User: What surface does this minibinder cover on its target, the ribosomal protein S18 acetylase RimI-like enzyme from Brucellaceae?

Target: MIIYRTAKSLDAAKLAALSIEVWLHTYAKAGISTVFADYVLQRFTLQYFDQLIADGAKQIIVAEQDGHLLGYIAIDYHAALPESLHALTTAAEISTLYVRARHAGSGIGSALMQQAREAVKAQDIGHIWLSVLHDNHPALHFYRQQGFQRQGSIWFELPGERHENYVLIQPTLPA

Starting binder: MSGMTFEEVMRKYKRRFVKAESKAELEELAKELGEALAEVEKRGMTEAEKRRAEFLMEQILQTLNAYD

Backbone model:
């Protein structure tokens, strides 16, 4: 039976390992290059997850089976709101959703999203939001099925390029 | 075989990403992108190139998780 619960400080090492596994499984199928090894070890550290778990403005919800982590969702309760959402008093951002490839297709991602909606509602926050690249049609379709609607855009500035993301928002109230 | 430049890799795989219509296509392009970036890395990647690659890779991951 899969259990969904808030991450604890003892989960930090498992969260780091799970995140590294997700990344390497996706991208390093022919082997682990130096650039991939350096990236995952610099990005997904014990310290990074210790800080997220200890941050009272953030919450990580884990999917667990028999004491083993299968996936997680990260919530930022104090993320700066995009301009298109400034009519809201508060809204919580979904910043990360990772599920192990071996457990993909079993509904864990949707269940983690539902847990996030309920956690945000329990904080008396009426909306969740996230952003998705504007031409990422499969993700846009998934989030529409989860009850998200588009409300504006934000842009990510990278060296030499600019990317439009759609802002997606959903109420935390029951359907 | 002569390797692709960073810009050629990014253009090819972003185009395939936005056209992908199945989880299997996304998994295949992610594997190929990973191999192509490993070849580019042998010649060195700037910090700006690493950030651009990371952005594309994170978008693909977000989509793969959406198929769950």

Advisor: It covers an aromatic-rich helical patch around the target's Trp23, Tyr27 and Tyr39, strands bearing Tyr98, Leu133 and Phe156, and a helix carrying Pro138 and Phe142. The binder's third helix supplies most contacts. Every structure and change in binding described here is a computational prediction, not an observation. Each design is compared with the parent, the best one so far.

User: What happens with p.Gln59Ser and p.Gln62Asn in that third helix?

Advisor: The pair is expected to hurt. In the parent, these glutamines hydrogen-bond to the target's backbone at Leu133 and Ser131, respectively. Shorter side chains may not reach, but the design has no reliable pose to confirm this.

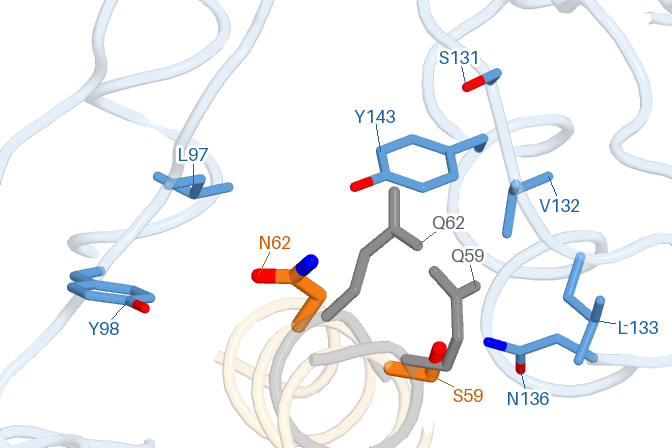
The p.Gln59Ser and p.Gln62Asn sites near target Ser131 and Leu133, with old side chains gray, new ones orange and target residues blue. Each close-up shows one of several predicted models, with close polar atoms joined by dashes; only those that persist from model to model count as bonds in the text.

User: How about p.Glu58Lys, p.Asn65Glu and p.Asp68Asn?

Advisor: This is a poorer predicted binder. The parent's Glu58 hydrogen-bonds to target Tyr98, while its Asn65 and terminal Asp68 bond to target backbone at Leu97, Val99 and Gly105. All three mutations alter charge, which could upset these polar contacts, though the new placement is too uncertain to tell.

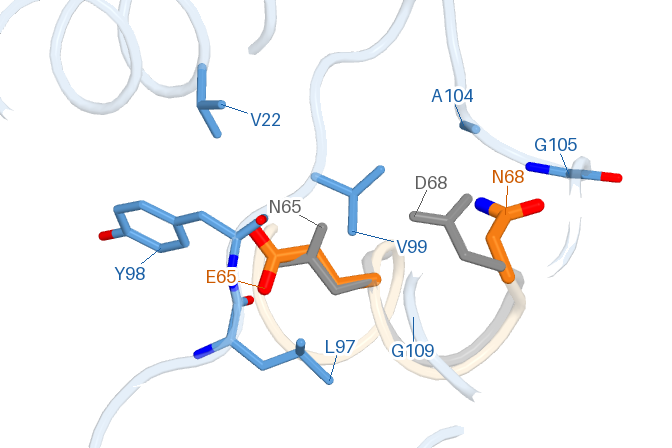
The p.Asn65Glu and p.Asp68Asn mutations, overlaid on the parent's pose, near target Leu97, Val99 and Gly105.

User: And p.Glu41Gln, p.Glu54Tyr and p.Leu61Val?

Advisor: Together they are expected to help, and this becomes the parent. Binder position 41, in the second helix, still touches target Val35, and position 54 now offers target Tyr39 an aromatic neighbor. The smaller Val61 keeps leucine's contacts with target Trp23, Thr26 and Tyr98 and adds Tyr27. A closer fit among these rings is plausible, but no single mutation can be credited.

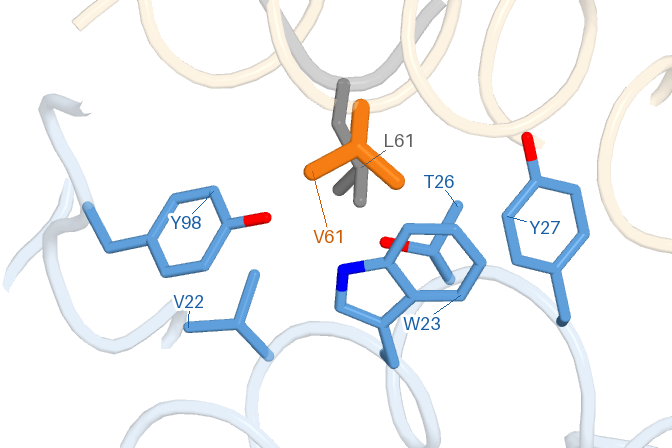
The p.Leu61Val mutation among target Trp23, Thr26, Tyr27 and Tyr98.

User: What do p.Arg51Met and p.Phe55Gln do?

Advisor: They make a far poorer predicted binder. In the parent's third helix, Arg51 rests on target Pro159, and Phe55 lies against target Leu133, Phe156, Leu158 and His163. The design cannot be placed confidently, but polar glutamine seems an unlikely substitute for a ring on that largely hydrophobic patch.

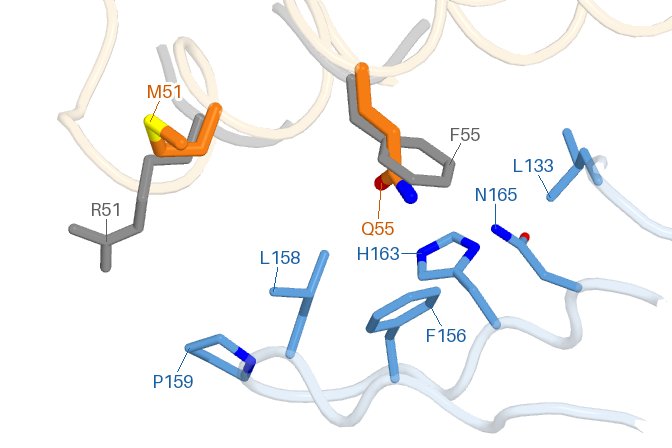
The p.Arg51Met and p.Phe55Gln sites near target Leu133, Phe156, Leu158 and Pro159.

User: What about p.Phe55Tyr with p.Glu58Asp?

Advisor: That combination is expected to hurt. Binder Tyr55 gains a hydrogen bond to target Asn165 but loses Leu133. The shorter Asp58 keeps the salt bridge to target Arg43 and the contact with Trp23, yet no longer bonds to Tyr98. Either loss might outweigh the new bond.

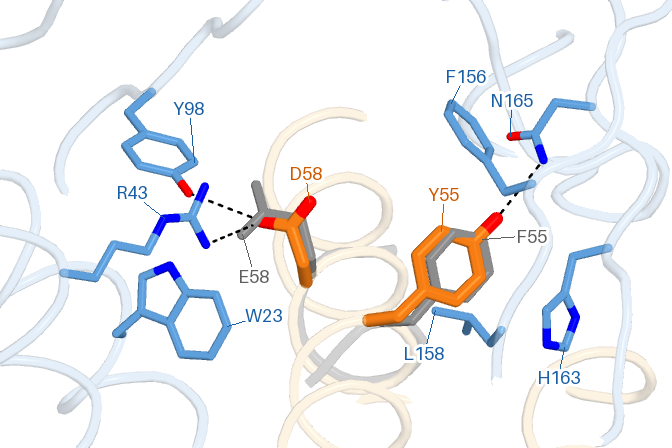
The p.Phe55Tyr and p.Glu58Asp mutations with target Arg43, Tyr98, Phe156 and Asn165.

User: How does p.Gln59Tyr fare alone?

Advisor: It gives a poorer predicted binder. The tyrosine keeps glutamine's contact with target Leu133, adds His163 and hydrogen-bonds to Asn165. These gains do not explain the outcome, and they show that more contacts need not mean a better design.

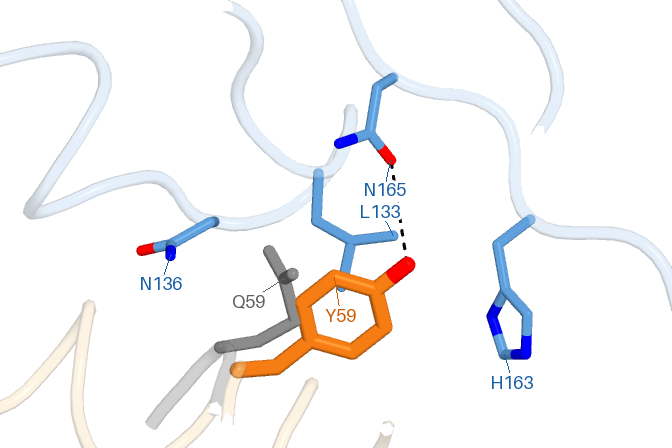
The p.Gln59Tyr mutation near target Leu133, His163 and Asn165.

User: And p.Arg52Gln with p.Asp68Glu?

Advisor: These are expected to hurt. Neutral Gln52, in the third helix, gives up arginine's salt bridge to target Glu161 and bonds to the backbone of Pro159 instead. Binder Glu68 stays on target Ala104 and adds Val99 and a backbone bond to Gly105. The lost charge pair is a plausible cause, though it is not isolated.

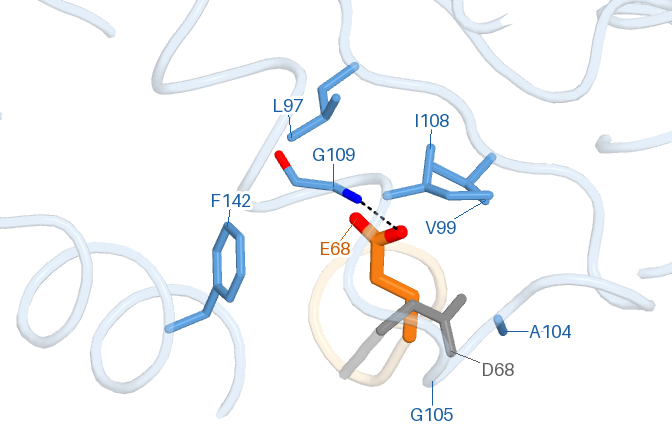
The p.Asp68Glu mutation near target Val99, Ala104 and Gly105.

User: What comes of p.Phe55Asn and p.Met57Phe?

Advisor: Predicted binding is much poorer, and no dependable pose emerges. The parent's Met57 fits against target Trp23, Tyr27 and Phe36, where a rigid ring might crowd. Asparagine at binder position 55 also takes the ring away from the target's Phe156 patch, so either mutation could be responsible.

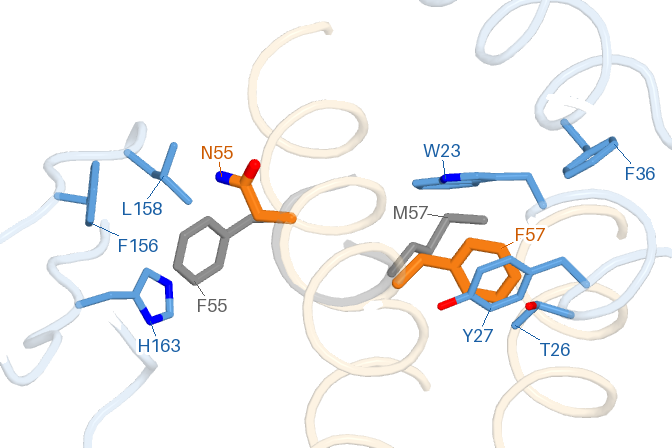
The p.Phe55Asn and p.Met57Phe mutations, overlaid on the parent's pose, near target Trp23, Tyr27, Phe36 and Phe156.

User: What about p.Lys31Glu and p.Asn65Ser?

Advisor: This is a far better predicted binder and the new parent. Position 31, in the binder's second helix, still touches target Lys29, but now with the opposite charge to it. Binder Ser65 keeps asparagine's contact with target Tyr98 and its bond to the Val99 backbone, while binder Gln62 gains a bond to the backbone of target Leu97. The smaller serine may let the helix settle against this strand, though the charge reversal could also contribute.

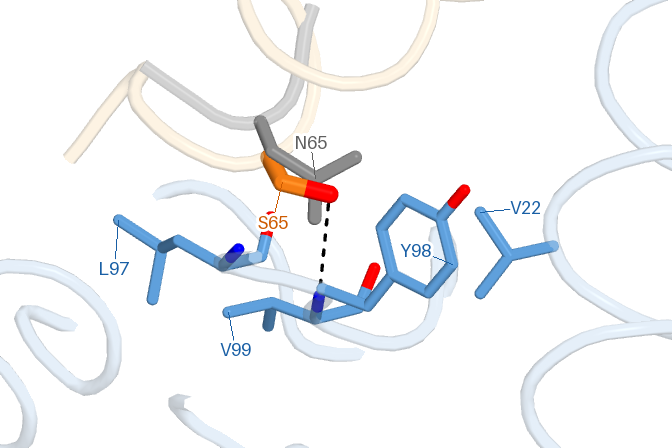
The p.Asn65Ser mutation beside target Leu97, Tyr98 and Val99.

User: How do p.Gln41Glu and p.Thr63Trp compare?

Advisor: They are expected to help, and both are carried forward. Binder position 41 returns to glutamate, still against target Val35. Near the end of the third helix, Trp63 gives up threonine's hydrogen bond to target Asn136 but spreads from Pro138 onto Ala139 and Phe142. Covering that nonpolar surface with a broad ring is the likelier source of the gain.

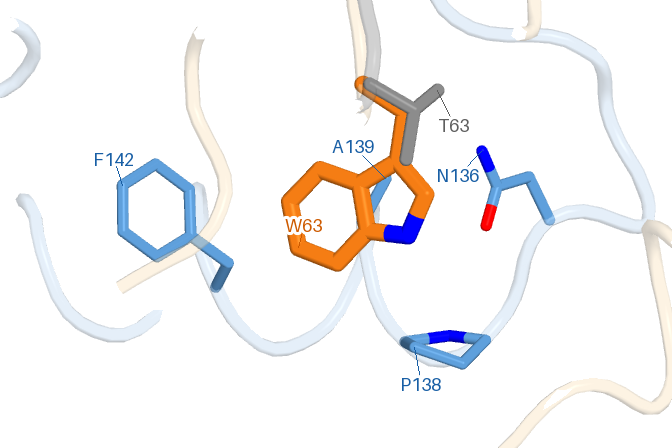
The p.Thr63Trp mutation with target Asn136, Pro138, Ala139 and Phe142.

User: And p.Glu41Pro, p.Glu58Lys and p.Ala66Val?

Advisor: The three are expected to hurt badly. Binder Pro41 loses steady contact with target Val35 and may distort its own helix. Lys58 forfeits the salt bridge to target Arg43 and the bond to Tyr98, bringing a positive charge where an acid paired well. Binder Val66 presses on target Leu97 and Phe142, which alanine only grazes, while binder Trp63 loses Phe142. Any of these could contribute.

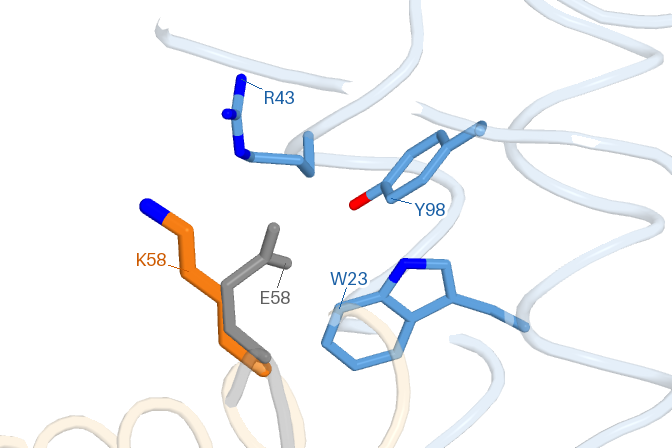
The p.Glu58Lys mutation near target Trp23, Arg43 and Tyr98.

User: What is the effect of p.Val61Phe with p.Ser65Leu?

Advisor: The result is a much poorer predicted binder. Binder Phe61 reaches target Val22 but loses Trp23 and Tyr27. Leu65 cannot make serine's side-chain hydrogen bonds, and the links to target Leu97 and Val99 backbone disappear, as does binder Gln62's bond to Leu97. The added bulk may hold the helix away from the target.

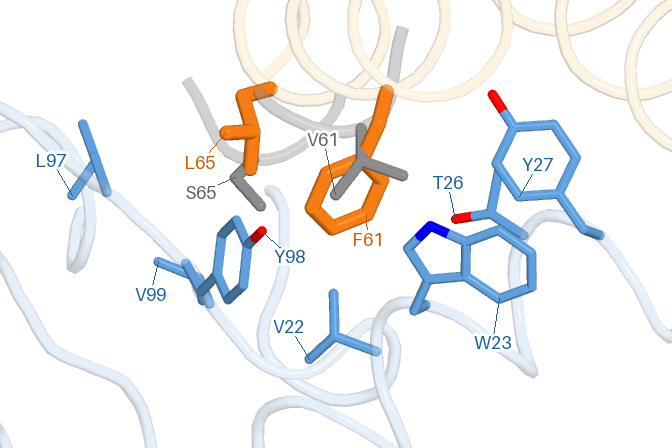
The p.Val61Phe and p.Ser65Leu mutations with target Val22, Trp23, Tyr27, Leu97 and Tyr98.

User: How about p.Tyr54Phe and p.Gln62Asn?

Advisor: Predicted binding is about unchanged, so the parent stays. Without the hydroxyl, binder Phe54 loses a bond to the backbone of target Val35, but it keeps Val35 and Tyr39 as neighbors and adds Trp23 and Phe36. Binder Asn62 loses the bond to target Leu97. Either these bonds matter little or the extra packing compensates.

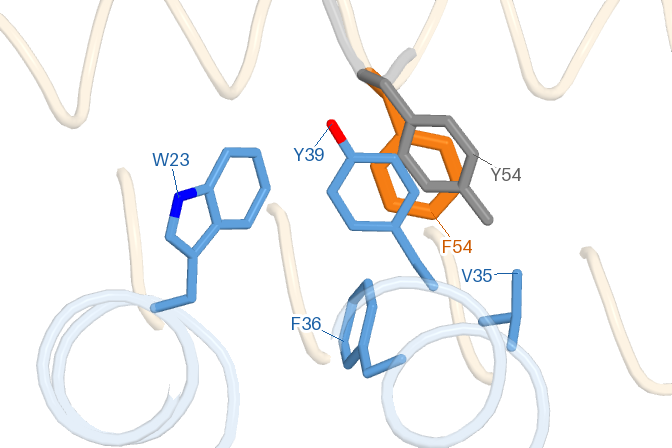
The p.Tyr54Phe mutation among target Trp23, Val35, Phe36 and Tyr39.

User: And p.Glu31Ala with p.Tyr67Leu?

Advisor: They are expected to make little difference and are not kept. Binder Ala31 still touches target Lys29. In the binder's tail, Tyr67 only brushes target Gly105, and leucine finds no lasting partner. Since the acid at position 31 seems dispensable, its earlier arrival may have mattered less than removing lysine or introducing Ser65.

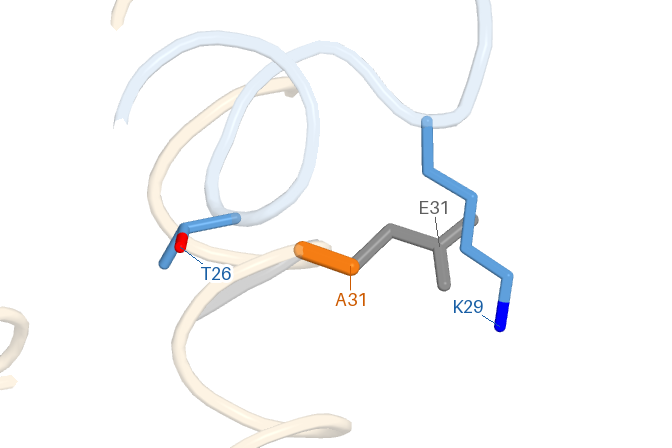
The p.Glu31Ala mutation near target Thr26 and Lys29.

User: What does p.Met57Leu do?

Advisor: It is expected to help and joins the parent. Leucine keeps methionine's contacts with target Trp23, Tyr27 and Phe36, including the hydrogen bond from the binder's backbone to Tyr27. Binder Val61 gains a similar bond to Tyr27. A branched, less flexible side chain may seat the helix better in this aromatic pocket.

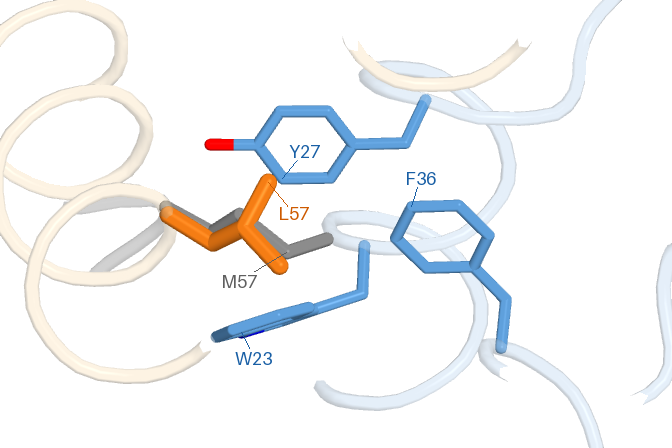
The p.Met57Leu mutation against target Trp23, Tyr27 and Phe36.

User: What about p.Gln62Asn on its own?

Advisor: It is a comparable predicted binder, and the parent stands. Asparagine loses the bond to target Leu97 and only skims Tyr98. Binder Glu58 switches its hydrogen bond from target Tyr98 to Tyr39, and binder Gln59 gains one to target Asn165. The polar contacts seem able to rearrange. This tolerance casts suspicion on p.Gln59Ser in the earlier pair, although that parent was different.

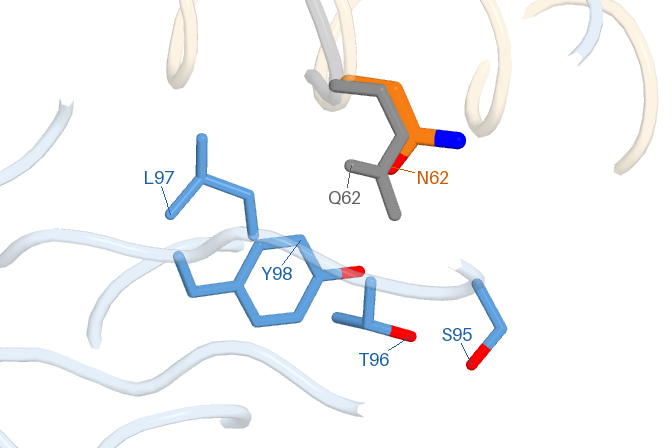
The p.Gln62Asn mutation beside target Leu97 and Tyr98.

User: And p.Val18Lys, p.Ser65Pro and p.Ala66His?

Advisor: This design is a far poorer predicted binder. In the first helix, Lys18 touches target Asp135 as valine does, while binder Lys14 loses its salt bridge to that residue. Binder Pro65 shifts from target Tyr98 to Val99, and His66 brings bulk against target Leu97 and Phe142. Proline may disrupt the helix and histidine may crowd it, but their effects cannot be separated.

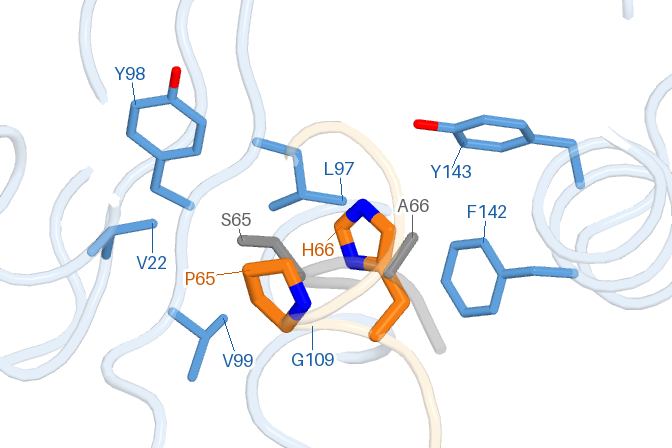
The p.Ser65Pro and p.Ala66His mutations near target Leu97, Tyr98, Val99 and Phe142.

User: Which design is best overall, and what does this target want?

Advisor: The best carries p.Lys31Glu, p.Glu54Tyr, p.Met57Leu, p.Leu61Val, p.Thr63Trp and p.Asn65Ser. It is a far better predicted binder than the start, with a confidently modelled interface.

Final binder: MSGMTFEEVMRKYKRRFVKAESKAELEELAEELGEALAEVEKRGMTEAEKRRAYFLLEQIVQWLSAYD

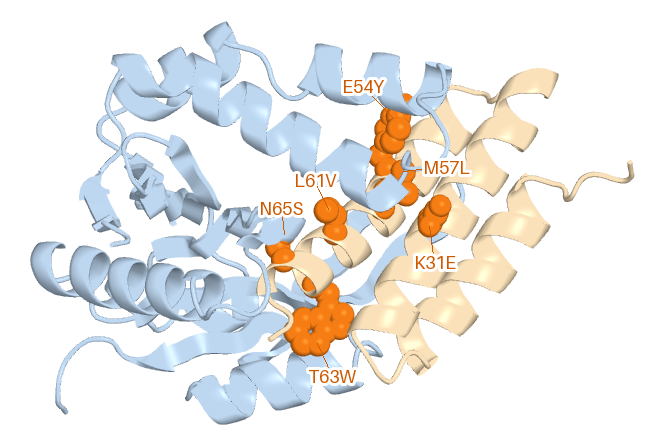
The final complex, with the target pale blue, the binder pale orange and side chains that differ from the start as orange spheres.

The predictions favor a third helix with well-fitted nonpolar side chains: Leu57 and Val61 against the target's Trp23 and Tyr27, Phe55 on its Leu133, Phe156 and Leu158, and Trp63 over its Pro138, Ala139 and Phe142. They also favor an aromatic ring at binder position 54 beside target Tyr39, and small residues at 65 and 66 by the target's Leu97 and Tyr98. Among charged contacts, they support keeping binder Glu58 near target Arg43 and Tyr98, and binder Arg52 opposite target Glu161. Binder positions 31, 62 and 67 appear more forgiving.

The choices to avoid, all at binder positions, are tyrosine at 59, polar replacements for Phe55, lysine at 58, phenylalanine at 57 or 61, bulk at 65 or 66, and proline within the helices. Of these, only tyrosine at 59 is assessed alone, so the other cautions are inferences from combined mutations.